Self-test: binding a PilT domain surface with a four-helix minibinder

The surface to be covered is mostly helical, with a greasy centre ringed by charged side chains. It belongs to a PilT domain-containing protein from Methylocystaceae, and the binder is a 70-residue minibinder.

Target sequence: MRCFIDTNILVYLRDRRSPAKTEQATVWVGELSDHEGLVVSPQVINEFTAVLTRKLKMFSLAEVEPMVAEIGRWCDAPLTFETSTLAFGVHERFGFAWWDSLIVASALQSNCDLLLSEDMSHGQRMGPLMTINPFLVRPDEILSQD
Starting binder sequence: MTEEERVLARVYRAARREARRSGNRKRAREKERAYRRVERGEPTEPDLWVAILAAGRFGLGRRLRRALRQ

The two are predicted to dock like this:
Amino acid sequence: MRCFIDTNILVYLRDRRSPAKTEQATVWVGELSDHEGLVVSPQVINEFTAVLTRKLKMFSLAEVEPMVAEIGRWCDAPLTFETSTLAFGVHERFGFAWWDSLIVASALQSNCDLLLSEDMSHGQRMGPLMTINPFLVRPDEILSQD
Amino acid sequence: MTEEERVLARVYRAARREARRSGNRKRAREKERAYRRVERGEPTEPDLWVAILAAGRFGLGRRLRRALRQ
Repeated sequence: MRCFIDTNILVYLRDRRSPAKTEQATVWVGELSDHEGLVVSPQVINEFTAVLTRKLKMFSLAEVEPMVAEIGRWCDAPLTFETSTLAFGVHERFGFAWWDSLIVASALQSNCDLLLSEDMSHGQRMGPLMTINPFLVRPDEILSQD
Repeated sequence: MTEEERVLARVYRAARREARRSGNRKRAREKERAYRRVERGEPTEPDLWVAILAAGRFGLGRRLRRALRQ
């Protein structure tokens, strides 16, 4: 099972203001990492970098680079012109905001089964892809044994 | 040594070995420096972030999460 991880899930891994979300994010990322099921795109990497260096101002680019090197191991989803073209169709069909439509397009192009996101409707299906809010369910409730 | 320090050291020992096997000298030096900081009980916040991101592929994710809640 391949699960695309939205940016804020990764940020919650060390968000001391939200210990319950940190716990859930860590459980999900840990389970998916153990089974090679975790997927991100260049958009997620770029957003993660911008959040930590610009929005939250927690780290320099030099400090974030080794974190991005770890996340890059999961960067299987594309961000190409075709991704953007597909995102217009996603927006039209499902009504997501642009950046969310682009995330969905990347997840579809990388054959993901799940998209983990706090901000999208839990359980919404988009063809073969289904959104899951990882703060409402645990991995063992969703990741079935195959 | 605290449980946090022990688990972090295990993560970084594995990450260092991984980096050396890849032939990436820069990453190997970074992991070595981080390992030494951890052994002294002086991990930085970036060191903790890297460990959390890496721990799952070494089977240490749950153990590290539990240790860091203390």

On the target, L13, F48, M67, I71 and W74 offer nonpolar contacts. R14, R16 and R73 add positive charge, while E23, E63, E65 and E70 add negative charge. In the starting model, binder helix 3 covers the centre with P46, W49, V50, I52 and L53. Around it, binder E18 pairs with target R73, K26 and R27 with E65, K31 and R57 with E70, E45 with R14 and R16, and R69 with E23. The structures here are models, and "better" or "worse" reflects a computed interface score, not a measured affinity. Each candidate changes the running best, which at first is the starting design.

Problem: The first candidate carries G56F and R57H, neighbours on binder helix 3. Does the pair help?
Solution: No; it is predicted to bind far worse, and the running best stands. Binder G56 only grazes target S33 and D34, while R57 pairs with E70 and lies against R73. The variant has no reliable modelled placement, so its contacts cannot explain the drop or divide the blame.

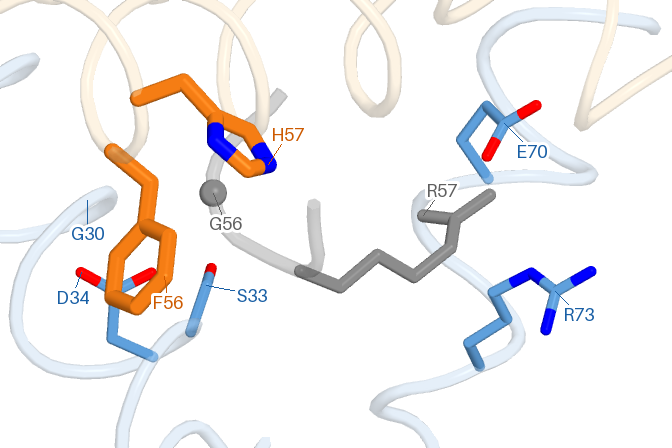
Close-up of G56F and R57H laid onto the earlier pose, with old side chains gray, new ones orange and target residues, including S33, E70 and R73, blue. These views use one predicted model apiece and draw its polar contacts as dashes; a bond that most other predictions lack is treated as absent in the text.

Problem: On binder helix 4, R65A removes a long charged side chain and L68F enlarges a greasy one. What follows?
Solution: Almost nothing: the prediction is level, and the running best is kept. R65 rests on target T26 and V27; A65 keeps only T26. Position 68 stays at the edge of R14 either way. R65's contacts are probably peripheral here.

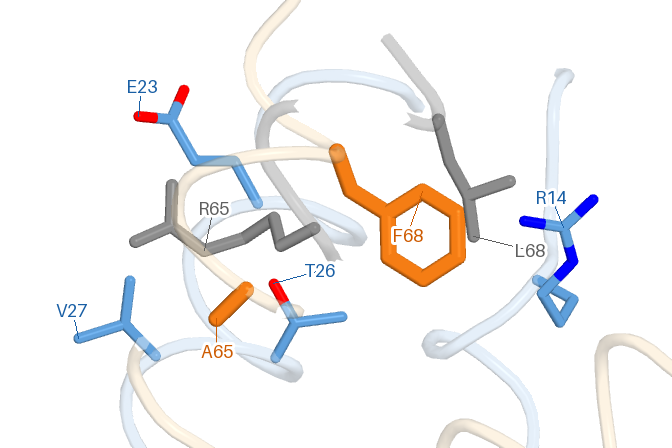
Close-up of R65A and L68F beside target residues R14, E23, T26 and V27.

Problem: R27Q and K31L remove positive charges from binder helix 2, while I52F adds an aromatic ring on helix 3. Is that a good trade?
Solution: This candidate comes out behind in the prediction and is not carried forward. R27 loses its salt bridge with target E65, and K31 loses the one with E70. F52 still packs on L13 and exchanges R14 for T26 and V29. The lost charge pairs may outweigh that new packing, though the mutations were not separated.

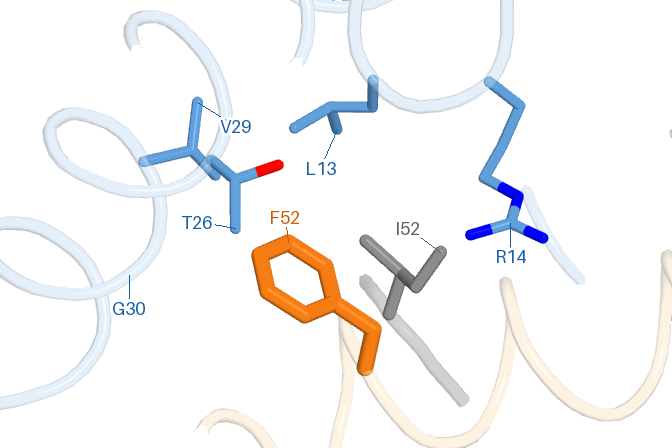
Close-up of I52F near target residues L13, R14, T26, V29 and G30.

Problem: R27T shortens a helix 2 side chain, and P46R and A54V alter binder helix 3. Does the trio rank higher?
Solution: It ranks far lower, so the running best is unchanged. T27 has no steady partner in place of target E65. R46 gains a hydrogen bond to the backbone of E63 but loses P46's packing on F59. V54 now packs on E70, which A54 only brushed. Charge replacing a nonpolar residue beside F59 is one likely cost among several changes.

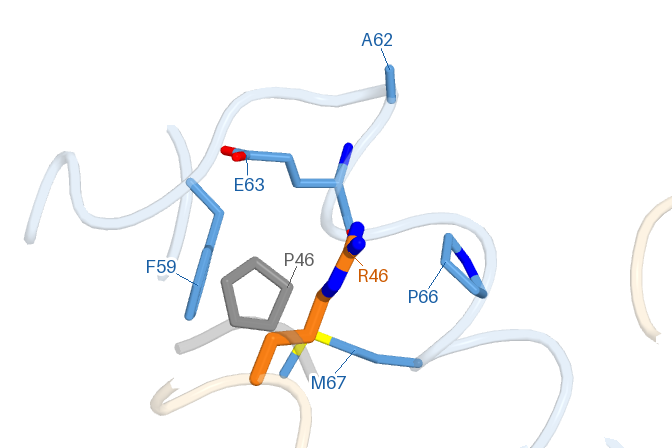
Close-up of P46R beside target residues F59, A62, E63, P66 and M67.

Problem: A9L, A54V and G61S fall on binder helices 1, 3 and 4. Can small changes at quiet positions improve matters?
Solution: They are predicted to diminish binding strongly, and none is kept. Before the change, A9 and G61 have no steady target contact, and A54 just reaches E70. The variant cannot be placed with confidence, so the cause stays open.

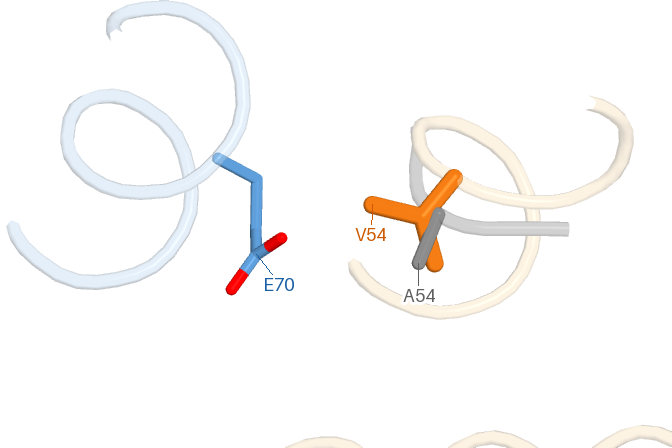
Close-up of A54V facing target residue E70.

Problem: K31N trades charge for polarity on helix 2, and V50W puts a large ring on helix 3. Does the extra surface pay?
Solution: Not in the prediction, where the candidate falls far behind; the running best remains. K31 had paired with target E70, and V50 had packed on P66, M67 and E70. The model finds no dependable pose. Lost charge and excess bulk are both plausible causes, but neither is isolated.

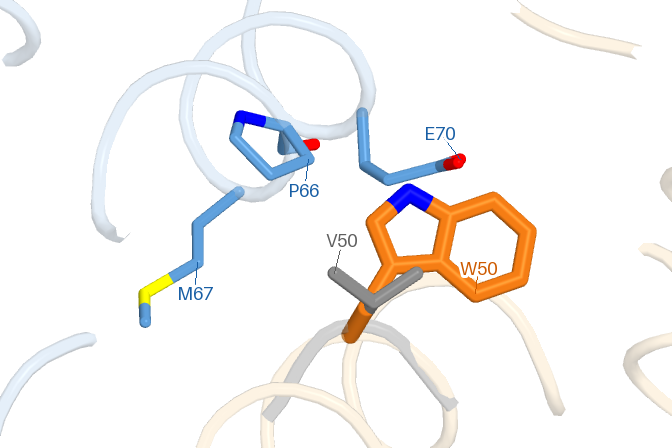
Close-up of V50W laid onto the earlier pose, with target residues P66, M67 and E70.

Problem: L48M, W49M and A54P all fall on binder helix 3. Can flexible methionines replace leucine and tryptophan?
Solution: This trio is predicted to bind much worse and is dropped. L48 packs on target R14, while W49 spans V11, R14, F48, L52, F59 and M67. No trustworthy pose survives. Proline within a helix often disrupts it, so A54P may contribute, alongside the loss of the tryptophan.

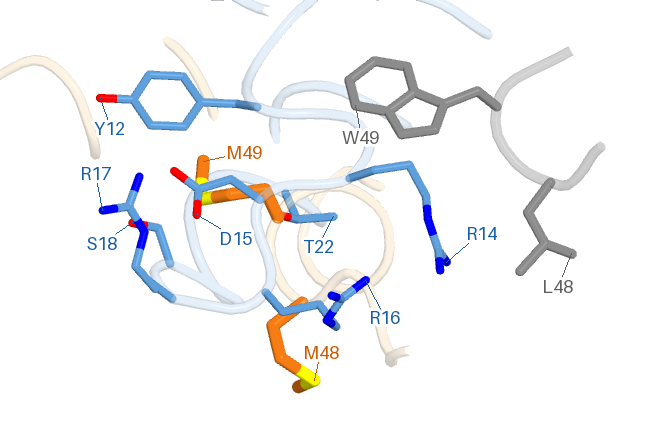
Close-up of W49M and L48M laid onto the earlier pose, with target residues including Y12, R14, R16 and T22.

Problem: K31G strips a side chain from helix 2, and G59R adds a charged one in a binder loop. Do they balance?
Solution: They do not: the prediction drops sharply, and the running best holds. G31 cannot replace K31's salt bridge with target E70, and R59 merely approaches D34. P46 also loses M67, and V50 loses E70. The missing lysine charge is a reasonable partial explanation.

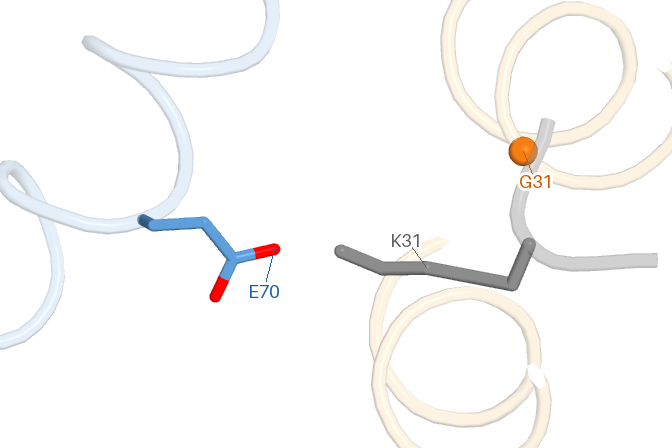
Close-up of K31G facing target residue E70.

Problem: K31N, R57Y and R69F replace three positive residues, on binder helices 2, 3 and 4. Can polarity and rings substitute for charge?
Solution: The candidate ranks far lower, so all three are discarded. K31 and R57 had paired with target E70, and R69 with E23. The variant has no clear placement, but losing three positive charges beside acidic residues probably hurts.

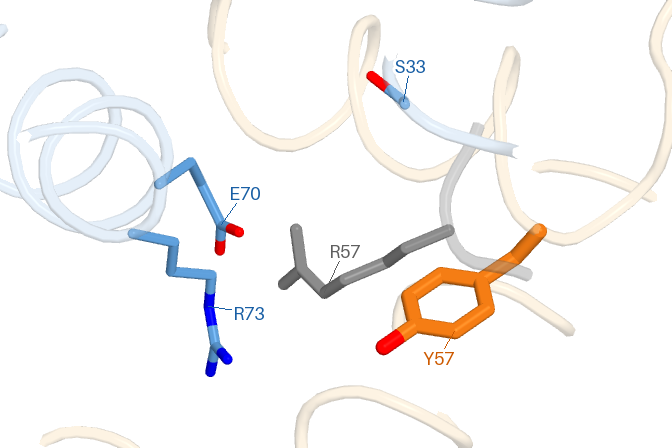
Close-up of R57Y laid onto the earlier pose, with target residues S33, E70 and R73.

Problem: E18H changes an acid on binder helix 1, and P46Y brings a ring to helix 3. Is the target receptive?
Solution: The prediction says binding is greatly diminished; the running best stays. E18 had paired with target R73, and P46 had packed on F59, E63 and M67. With no settled pose, the lost charge pair and the added bulk remain equally possible reasons.

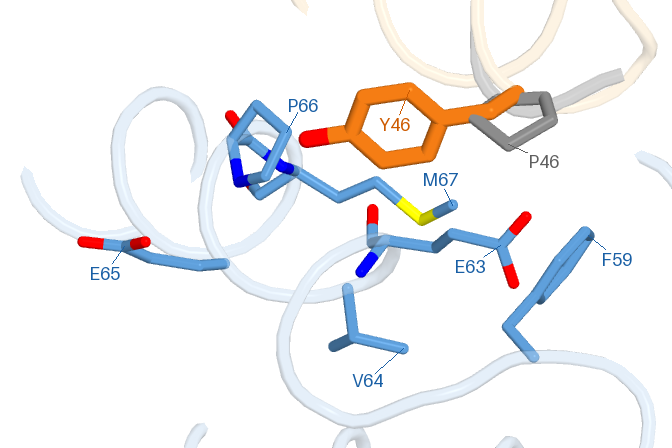
Close-up of P46Y laid onto the earlier pose, with target residues F59, E63, V64, E65, P66 and M67.

Problem: R27E reverses a charge on helix 2, and L53F widens a greasy side chain on binder helix 3. What is the net effect?
Solution: This pair comes out ahead in the prediction, and both mutations enter the running best. E27 gives up the salt bridge with target E65 and sits near like-charged E70, an apparent cost. F53 keeps L53's contacts with M67, E70, I71 and W74 and adds L13 and F48. That wider nonpolar packing likely helps, although the pair was tested together.

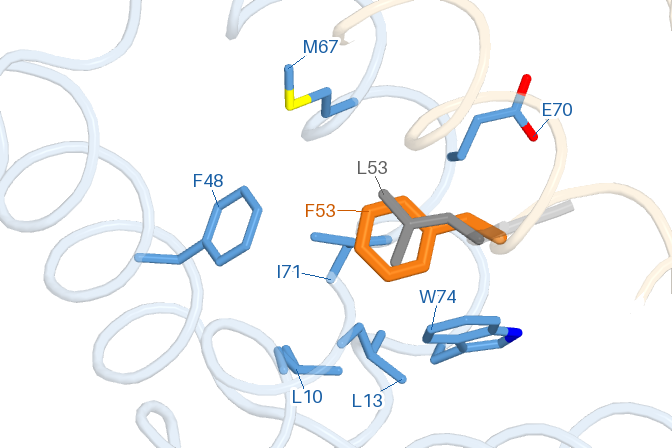
Close-up of L53F among target residues L10, L13, F48, M67, E70, I71 and W74.

Problem: E18Y, E30V and R57Q remove charges from binder helices 1, 2 and 3. Does the new running best suffer?
Solution: It neither gains nor loses noticeably in the prediction, and the mutations are left out. Y18 loses E18's salt bridge with target R73. V30 packs on P66, and Q57 replaces R57's pairing with E70 by a hydrogen bond to R73. Gains and losses may roughly cancel.

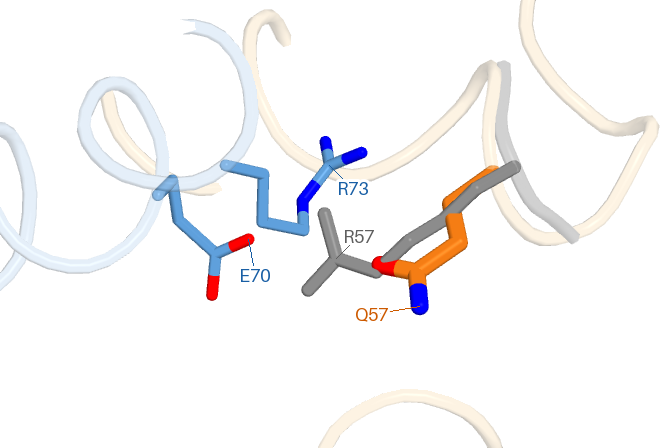
Close-up of R57Q beside target residues E70 and R73.

Problem: F53L restores a smaller side chain, and R57K keeps the positive charge, both on binder helix 3. How mild is this?
Solution: It is predicted to bind far worse, so F53 and R57 remain. L53 loses target L13 and F48, while K57 retains the salt bridge with E70 and the packing on R73. Less nonpolar contact fits the direction, but these contacts do not account for so large a fall.

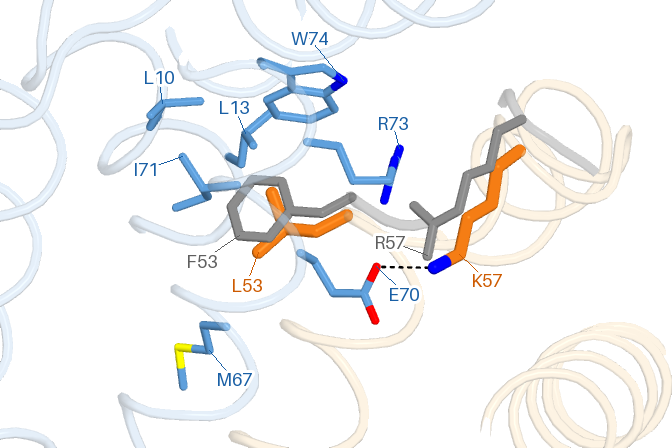
Close-up of F53L and R57K near target residues including L10, L13, E70, R73 and W74.

Problem: W49F and F53L shrink two helix 3 side chains, and G61S adds a hydroxyl on binder helix 4. Does less bulk matter?
Solution: The prediction barely moves, and the running best is retained. F49 keeps most of W49's target contacts, losing V11 and gaining L13. L53 loses F48 but keeps L13, and S61 packs on G30. Nonpolar character at both helix 3 positions may be enough to hold the balance.

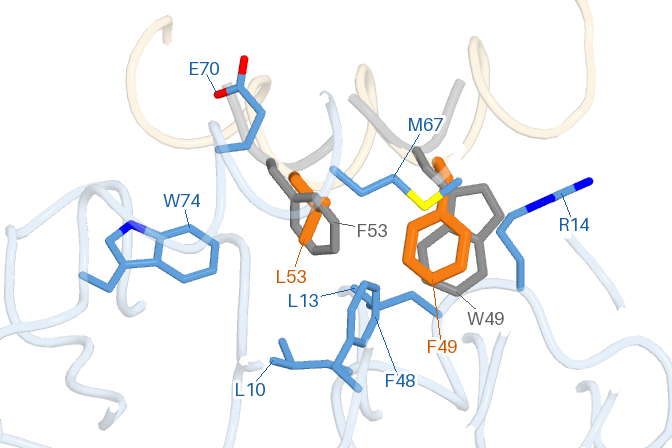
Close-up of W49F and F53L near target residues L10, L13, R14, F48, M67, E70 and W74.

Problem: P46D introduces an acid, and F53I a branched side chain, on binder helix 3. Will the surface accept them?
Solution: Predicted binding is sharply worse, and neither mutation is adopted. P46 had touched target F59, E63 and M67, and F53 had packed broadly from L13 to W74. The pose is uncertain, but an acid beside E63 is a plausible problem.

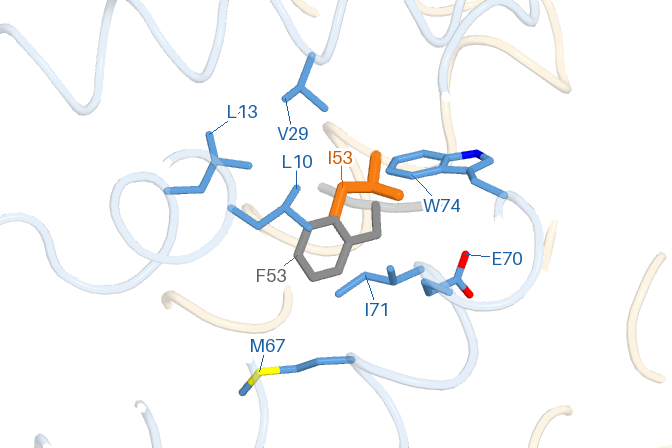
Close-up of F53I near target residues L10, L13, V29, M67, E70, I71 and W74.

Problem: S22R adds charge on helix 1, while P46A trims and G56F fills on binder helix 3. Do they work together?
Solution: They are predicted to boost binding, and all three join the running best. R22 packs on target R73 despite the like charge. A46 keeps F59 and E63 but loses M67. F56 packs on L13, T26, V29, G30 and W74, where G56 had little contact. That new nonpolar packing is the likeliest benefit, though it is not isolated.

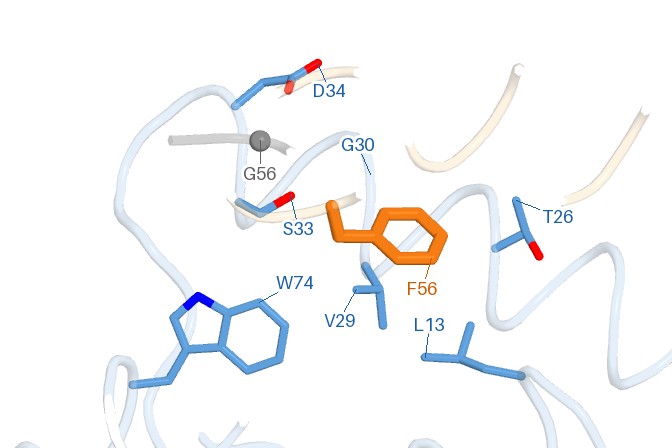
Close-up of G56F among target residues L13, T26, V29, G30, S33, D34 and W74.

Problem: W49V shrinks a large ring, and R57H returns, now beside F56, on binder helix 3. Does this setting suit them?
Solution: The candidate ranks higher, and both mutations are carried forward. V49 keeps target R14, F59 and M67 but loses V11, F48, L52 and M58. H57 bonds to the backbone of E70 and still packs on R73 and W74. Elsewhere, E4 and E45 form salt bridges with R16, which may offset the lost packing.

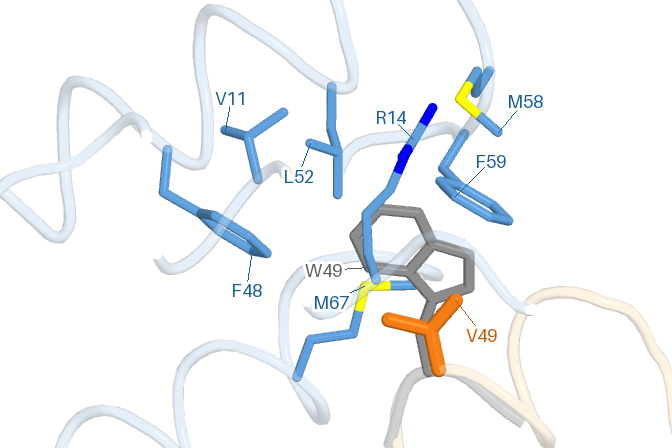
Close-up of W49V near target residues V11, R14, F48, L52, M58, F59 and M67.

This last candidate is the overall best, predicted to bind far better than the starting design. It combines S22R, R27E, P46A, W49V, L53F, G56F and R57H.

Final binder sequence: MTEEERVLARVYRAARREARRRGNRKEAREKERAYRRVERGEPTEADLVVAIFAAFHFGLGRRLRRALRQ

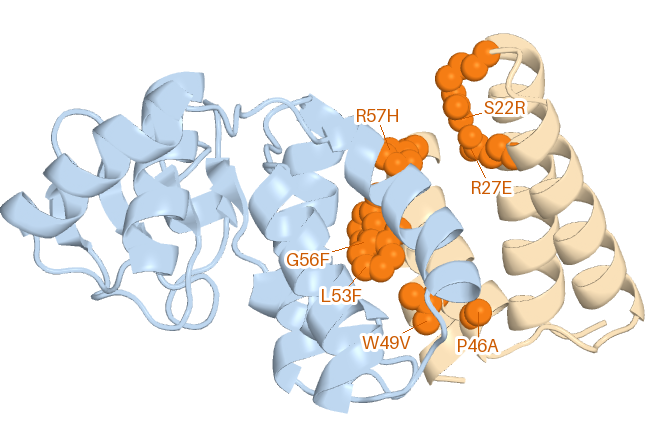
The whole final complex, with the target pale blue, the binder pale orange and side chains that differ from the start shown as orange spheres.

What does this target want from a binder? The predictions favor a nonpolar helix 3. Position 53 suits a broad greasy side chain: phenylalanine arrives in a winning pair, yet leucine accompanies both a level result and a large loss. Position 56 favors phenylalanine against L13, V29 and W74, but only in the later backgrounds; G56F with R57H fails in the original one. Position 49 needs nonpolar character more than maximum size, since phenylalanine holds level and valine joins a gain, although methionine appears in a failed trio.

Small residues look safest at 46 and 54. Alanine at 46 belongs to a winning set, while arginine, tyrosine and aspartate there all appear in large losses, as do valine and proline at 54. V50 is best left alone, as its one replacement, tryptophan, comes with a large loss.

Around that core, charge should match the target. Keep K26 near E65, K31 near E70 and R69 near E23. Every candidate that replaces K31 loses ground, always with other mutations present. Position 27 is less clear: glutamate is accepted despite its acidic neighbours, while glutamine and threonine occur in losing sets. Position 57 depends on context, with histidine appearing in both a failure and a gain. Avoid bulk or charge at 46, and retest a rejected mutation when its surroundings change.